Side chains at the interface of a minibinder and an arylesterase

An aspartate stood out on the target, an arylesterase from Sphingomonadaceae. It sat on a loop just past a tyrosine, a proline and a phenylalanine, placing a negative charge beside a row of rings. Facing this surface was a helical minibinder of 93 residues. Every complex described here was modelled, and every outcome was predicted from those models rather than measured.

The target sequence: MVIAFGDSLYAGYQLGPKEGLAPQLQAVLAADGVVARVQNAGVSGDTTAAGRQRLSFVLDNAKVKPAVVLLGLGGNDMLRGIDAAQTRANLDAMLAELKKREIPVVLTGMMASPNMGPDYAAKFNPIYPELAAKYDASLYPFILDNVVTNKALMLGDNVHPNAKGVAVMAEALAPLVEEELPGAD

The starting binder: ERREALALVRRYLEEFKRRPPRSRDFVEIFAALRRAGFNKKIVTLFIGSLYYFAKEMFATGGPLDEEAYRAFLRKNYPSLSDDVVERILSLTR

Computed backbone of the complex, before any changes:
């Protein structure tokens, strides 16, 4: 089992039931010969604080221990101007919990908007590679890379991907997920 | 294997002089370095920091060389030991 734990980019905001990240990633894995269920645990609007509060509940209610967790939060923190130190502390706590449970992680990174300025970016952007290394997680540097700059892959709000954009994300993420799955080959 | 993985890295470094880096480039780099037996923590720090370094250099026209990368690491990742910094830099050679 794979649990996709994140915000609106994971939740499938304004998408149909088969168009979100979890179902599309599951289909890509199956096409690659890897049979694994991908559970959607995305919540639109979640900050790292909100995700931290619910992580144990999601893990405790899983029918089986997940073989890997995709973790993708921090975008809403950045959009709300939350102090990057708080974002780091919350992600650190979540990764520590997953490490304690011996669950492999693929961390999907977020990049600070240019509007936040260079001082914020210098504090925010390093969170993801540093924490991924600290907890031995795999890293996808920027979840919206190759998507956010292509209007054909975005919803009308230019914030959230459409179904094709999610397909690009799922295809890009699949190798990192497969690397963490037991007996992956 | 190590030689081929490092050659792939050098090819991407040349490409990043002409176009911005993409996260999927780093998925391929990660896989190649891991398959070649490089340490996961070092490779993770490498791909994460190089992504931002290469993006900044492309945007500013700055040099994509080892000296500039060392300076970038010291400025943006001050908690990394000198040993870790040198291990990261070795992946560009």

That aspartate was target D145, and binder S23 and Y51 both hydrogen-bonded to it. The binder's second helix lay against target Y140, P175 and L176, its third helix crossed target A133 and reached M111, and its loop residue Y77 rested on target P126, P129 and E130. Throughout, residues numbered above 100 belong to the target and the rest to the binder. Each variant was built on the current lead and compared with it, beginning with the starting design.

1. The first swap, S to M at position 23, brought a large predicted loss. In the second helix, the serine had used its hydroxyl to hydrogen-bond with target D145 and the backbone of F142. Methionine still lay against Y140, P141 and D145 and kept the bond from its own backbone to D145, but the side-chain bonds vanished. A new salt bridge from binder K55 to D145 apparently could not make up for them.

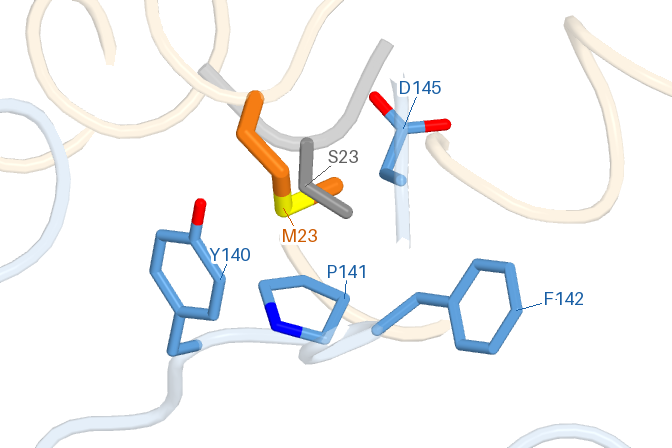
S to M at position 23, with the old side chain in gray, the new one in orange and target Y140, P141, F142 and D145 in blue. Throughout, dashed lines are the polar contacts of just the one model drawn; a bond that most other predictions lack is treated as absent in the text.

2. With Y to L at position 77, the design ranked far worse. The tyrosine had spread across target P126, P129 and E130, whereas leucine reached only E130. Aromatic faces sit well against proline rings, and a shorter, branched side chain probably could not supply that fit.

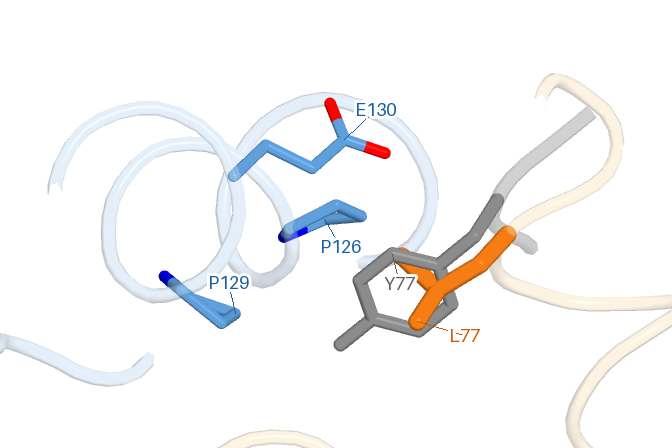
Y to L at position 77, beside target P126, P129 and E130.

3. This variant combined R to E at position 22 with R to E at position 24, and it ranked worse. Binder E22, in a loop, stayed against target N146 and added a hydrogen bond to it. E24 settled against target A172, where the arginine had only grazed the surface. These contacts did not explain the loss, and neither charge reversal was tested alone.

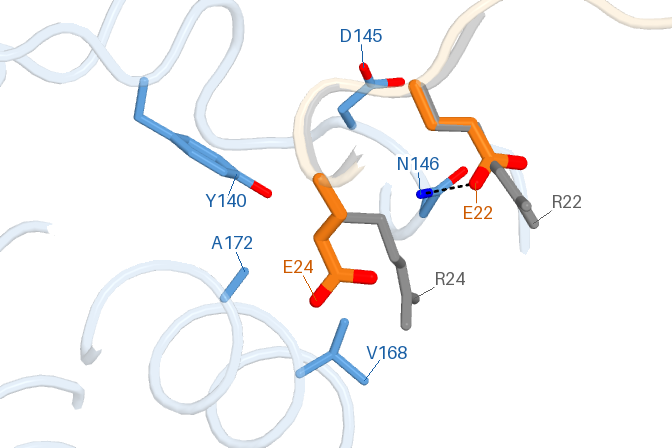
R to E at positions 22 and 24, with target Y140, D145, N146, V168 and A172.

4. Swapping A to L at position 31 gave a predicted gain, and the variant became the current lead. Alanine had made no lasting contact from the second helix, but leucine reached target P175, L176 and E179. Nearby, binder F26 met P141, F30 met S138, and R35 formed a salt bridge with E179, although Y77 slipped off P129. The larger hydrophobic side chain probably covered surface that alanine had left open.

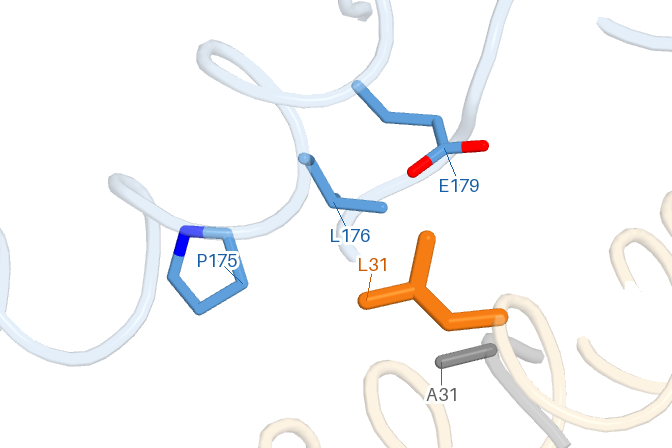
A to L at position 31, beside target P175, L176 and E179.

5. Together, R to K at position 35 and K to R at position 41 left the ranking about the same, so the lead stood. K35 lost the salt bridge to target E179. R41 leaned on target A133 but gave up the lysine's salt bridge to D136 and its hydrogen bonds to the backbone of A133 and K134. Those polar links seemed to contribute little on balance.

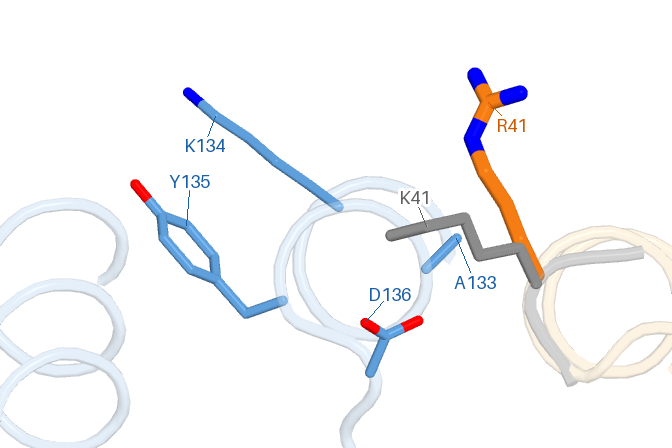
K to R at position 41, with target A133, K134, Y135 and D136.

6. Pairing S to W at position 23 with K to D at position 41 produced a large predicted loss. The binder could not be placed reliably on the target, so no new contacts could be read. Tryptophan may have been too bulky for the serine's place, and aspartate may have been repelled by target D136, but the two effects could not be separated.

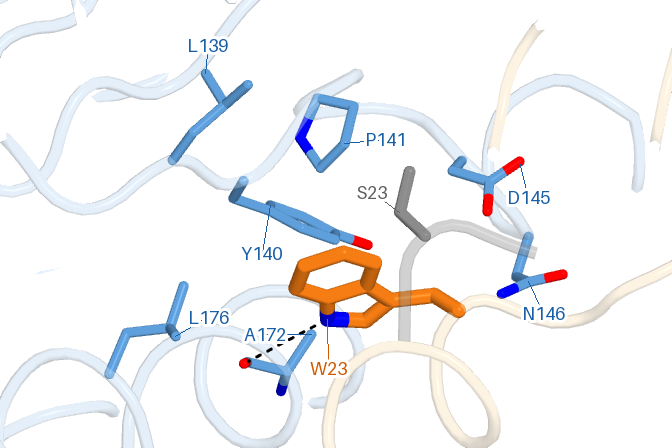
S to W at position 23, among target residues including Y140, P141, D145 and N146.

7. The variant carrying F to L at position 30 and Y to A at position 52 ranked about level with the lead and was set aside. L30 kept target L176 but lost S138, while A52, in the third helix, lost N125 and only brushed M111. Binder K40 let go of D136 and E180 as R34 picked up S138 and E180. Neither aromatic ring appeared essential, though the rearrangement might have hidden a cost.

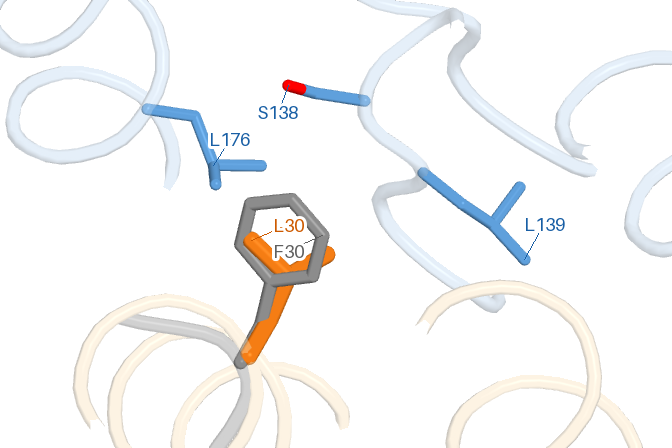
F to L at position 30, beside target S138, L139 and L176.

8. Changing Y to F at position 77 made no clear difference, and the lead kept its tyrosine. Phenylalanine held target P126 and E130 and also touched P129. Set beside the leucine variant, this suggested that the ring did the work and the hydroxyl was dispensable.

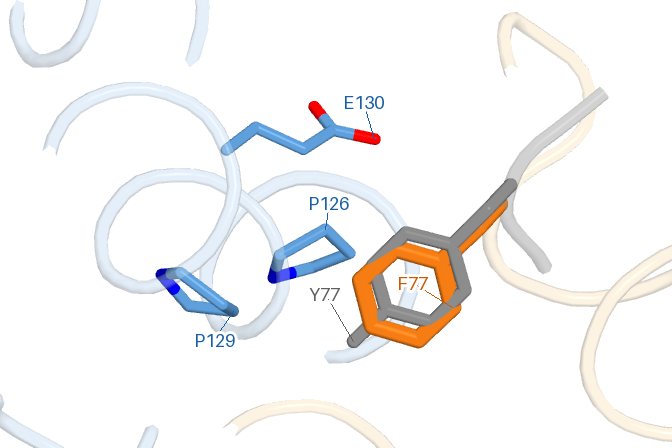
Y to F at position 77, with target P126, P129 and E130.

9. Next came V to I at position 27, which ranked worse. From the second helix, valine had fitted among target Y140, P175 and L176. Isoleucine kept Y140 and L176 but lost P175, and neighbouring binder F26 came away from P141. The space seemed snug enough that even an extra methylene disturbed the packing.

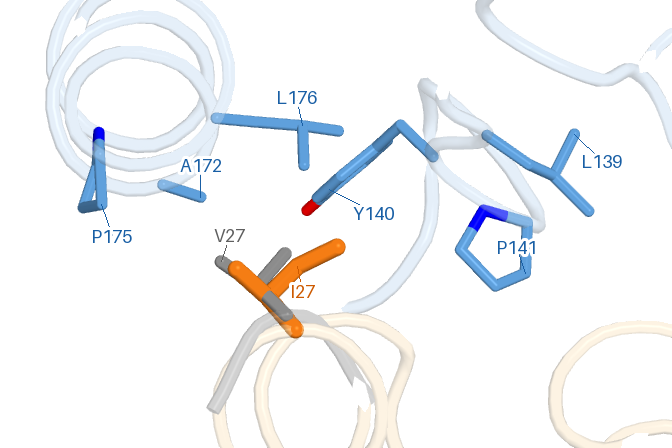
V to I at position 27, among target residues including Y140, P141, P175 and L176.

10. Making both R to M at position 24 and K to W at position 55 led to a predicted loss. Methionine found target A172, and binder Y77 regained P129, but tryptophan made no stable contact where lysine had lain against target M111. Either swap could have been responsible. As in variant 3, replacing R24 added contact with A172 in a design that nevertheless ranked worse.

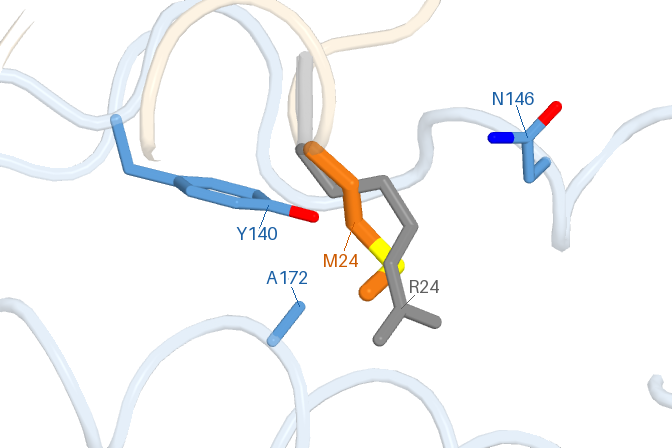
R to M at position 24, with target Y140, N146 and A172.

11. When the swap was Y to I at position 77, the design ranked far worse. Like leucine, isoleucine touched only target E130 and left P126 uncovered. Binder Y51 and Y52 gained contacts, while F26 lost P141 and K41 lost its salt bridge to D136. With both aliphatic replacements faring badly and phenylalanine tolerated, a ring that reached P126 looked like the important feature.

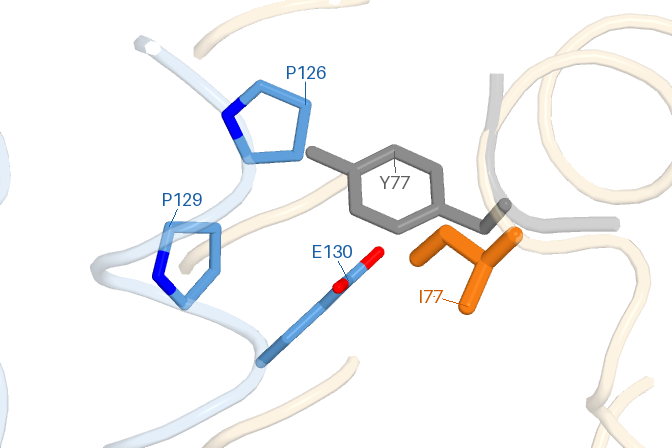
Y to I at position 77, beside target P126, P129 and E130.

12. For T to F at position 44, the predicted loss was large. Threonine, in the third helix, had sat against target A132 and A133. Phenylalanine kept both and extended to D136 and A137, but binder K40 and K41 lost their hydrogen bonds to the backbone of D136 and A133, respectively, and K40 lost its salt bridge to E180. Despite new contacts elsewhere, the ring probably crowded a spot where the helix ran close to the target.

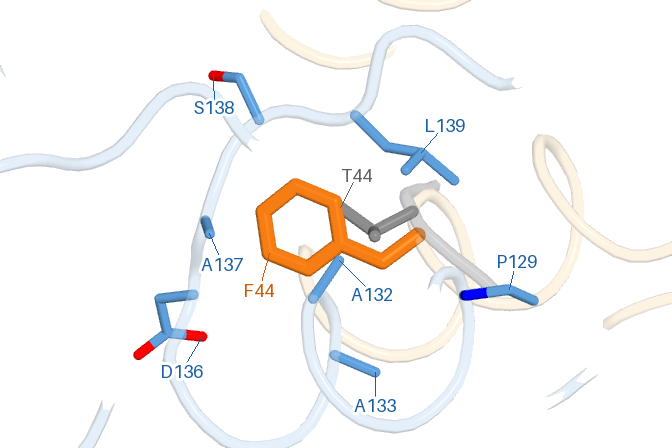
T to F at position 44, among target residues including A132, A133, D136 and A137.

13. A variant joining Y to Q at position 52 with N to Y at position 76 ranked better, and both swaps passed into the current lead. Glutamine preserved the contacts with target M111 and N125 and added a hydrogen bond to the N125 backbone. In the fourth helix, Y76 rested on target A122, whereas asparagine had only skimmed P126. Binder Y51 also gained M111, and Y77 recovered P129. The gain could have come from the new bond, the added aromatic surface or both.

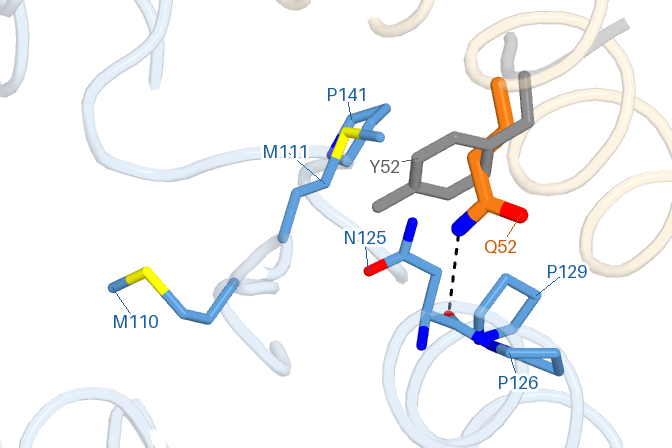
Y to Q at position 52, among target residues including M111, N125, P126 and P129.

14. The swap of S to K at position 23 ranked far worse than the new lead. Lysine touched target Y140 and D145 but formed no salt bridge, and all of the serine's hydrogen bonds disappeared. Binder L31 also lost P175, and K55 lost M111. In keeping with the methionine and tryptophan variants, this spot seemed to need a small hydrogen-bonding group, for which an opposite charge was no substitute.

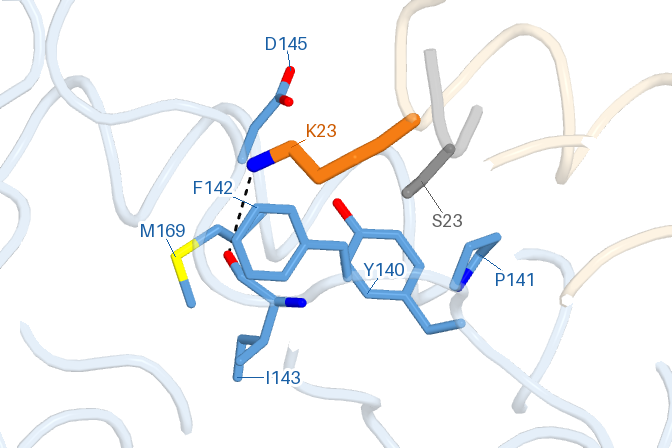
S to K at position 23, among target residues including Y140, P141, F142 and D145.

15. After K to H at position 40, the ranking hardly moved, and the lead was retained. Histidine kept the hydrogen bond to the backbone of target D136 and added one to that of A137, but gave up the salt bridge to E180. Binder L31 gained L176, while K41 no longer lay against D136. The exchanges appeared roughly to cancel.

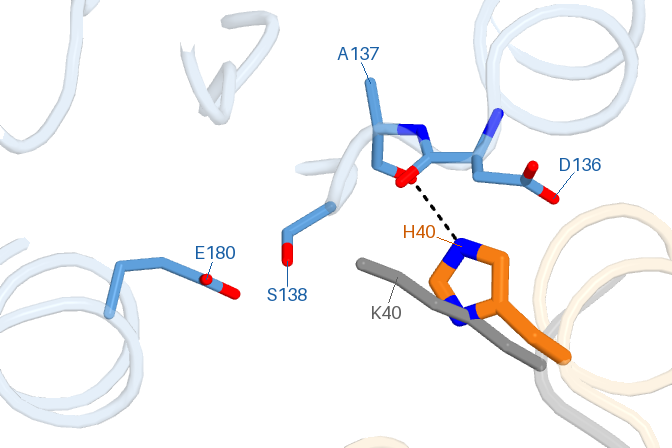
K to H at position 40, with target D136, A137, S138 and E180.

16. Combining K to L at position 55 with Y to F at position 77 yielded neither a predicted gain nor a loss, and neither swap was kept. Leucine only grazed target M111, and phenylalanine covered P126, P129 and E130 as tyrosine had. Binder S23 sat less closely against D145 but retained its hydrogen bonds. The tyrosine hydroxyl again seemed optional, as did the lysine's contact with M111.

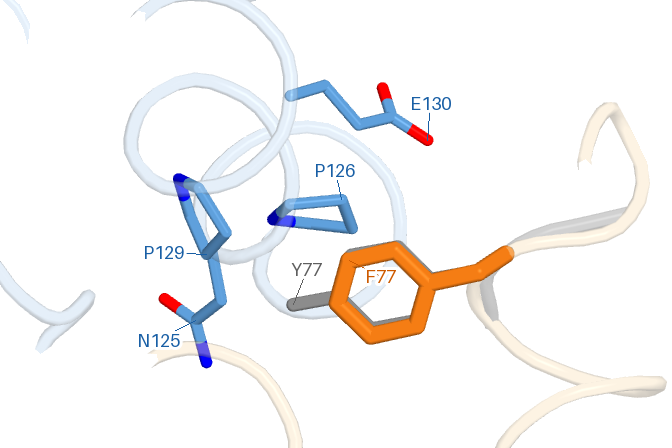
Y to F at position 77, with target N125, P126, P129 and E130.

17. With L to I at position 45, the variant ranked about the same, leaving the lead in place. Leucine had touched target E130 and A133 from the third helix, and isoleucine touched P129 and E130. This stretch of target helix apparently accepted either hydrophobic shape.

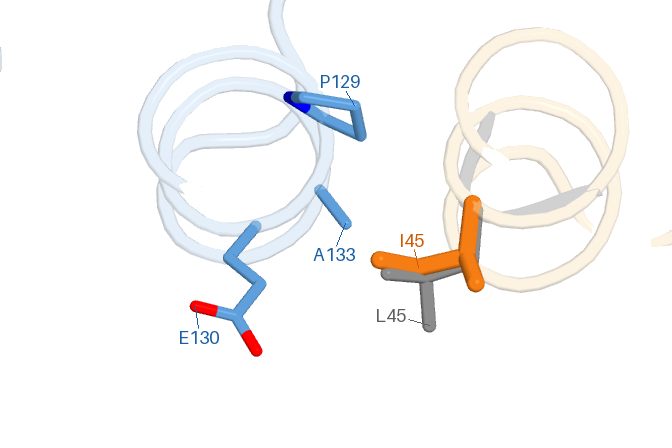
L to I at position 45, beside target P129, E130 and A133.

The best design overall was variant 13, which carried A to L at position 31, Y to Q at position 52 and N to Y at position 76. It ranked far better than the start, and its interface was predicted with confidence.

Its sequence: ERREALALVRRYLEEFKRRPPRSRDFVEIFLALRRAGFNKKIVTLFIGSLYQFAKEMFATGGPLDEEAYRAFLRKYYPSLSDDVVERILSLTR

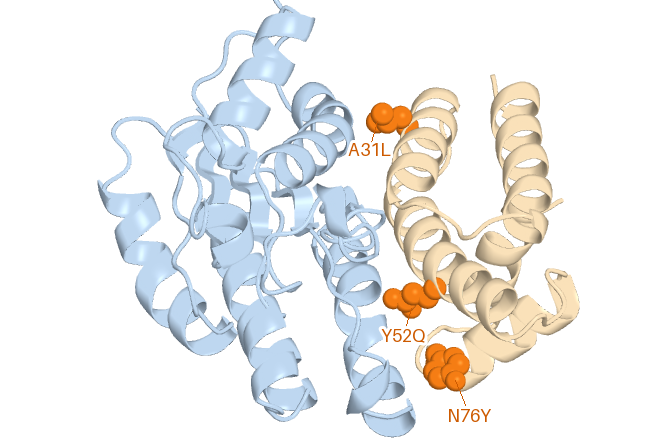
The whole final complex, with the target in pale blue, the binder in pale orange and the side chains that differ from the start as orange spheres.

What, then, did this target want from a binder? The predictions favored a small hydrogen-bonding side chain at position 23, where serine engaged target D145 and the backbone of F142, and an aromatic ring at position 77, either tyrosine or phenylalanine, over target P126, P129 and E130. Around target P175 they favored hydrophobic side chains sized to the space, with valine at position 27 and leucine at position 31. They also favored glutamine at position 52 together with tyrosine at position 76, facing target N125 and A122, though only the pair was tested. Binder Y51 lay against M111, P141, F142 and D145, but it was never varied, so its importance remained unknown.

There was more freedom at positions 30, 35, 40, 41 and 45, where fairly conservative swaps left the ranking about level, and at position 55, which accepted leucine. Several of these were tested only in pairs. The predictions argued against long or bulky side chains at position 23, branched aliphatic ones at 77, a large ring at 44 and extra bulk at 27, and less directly against replacing R24. Added contacts alone did not ensure a predicted gain: the favored designs reached more of the target while leaving the serine's hydrogen bonds and the ring on P126 intact.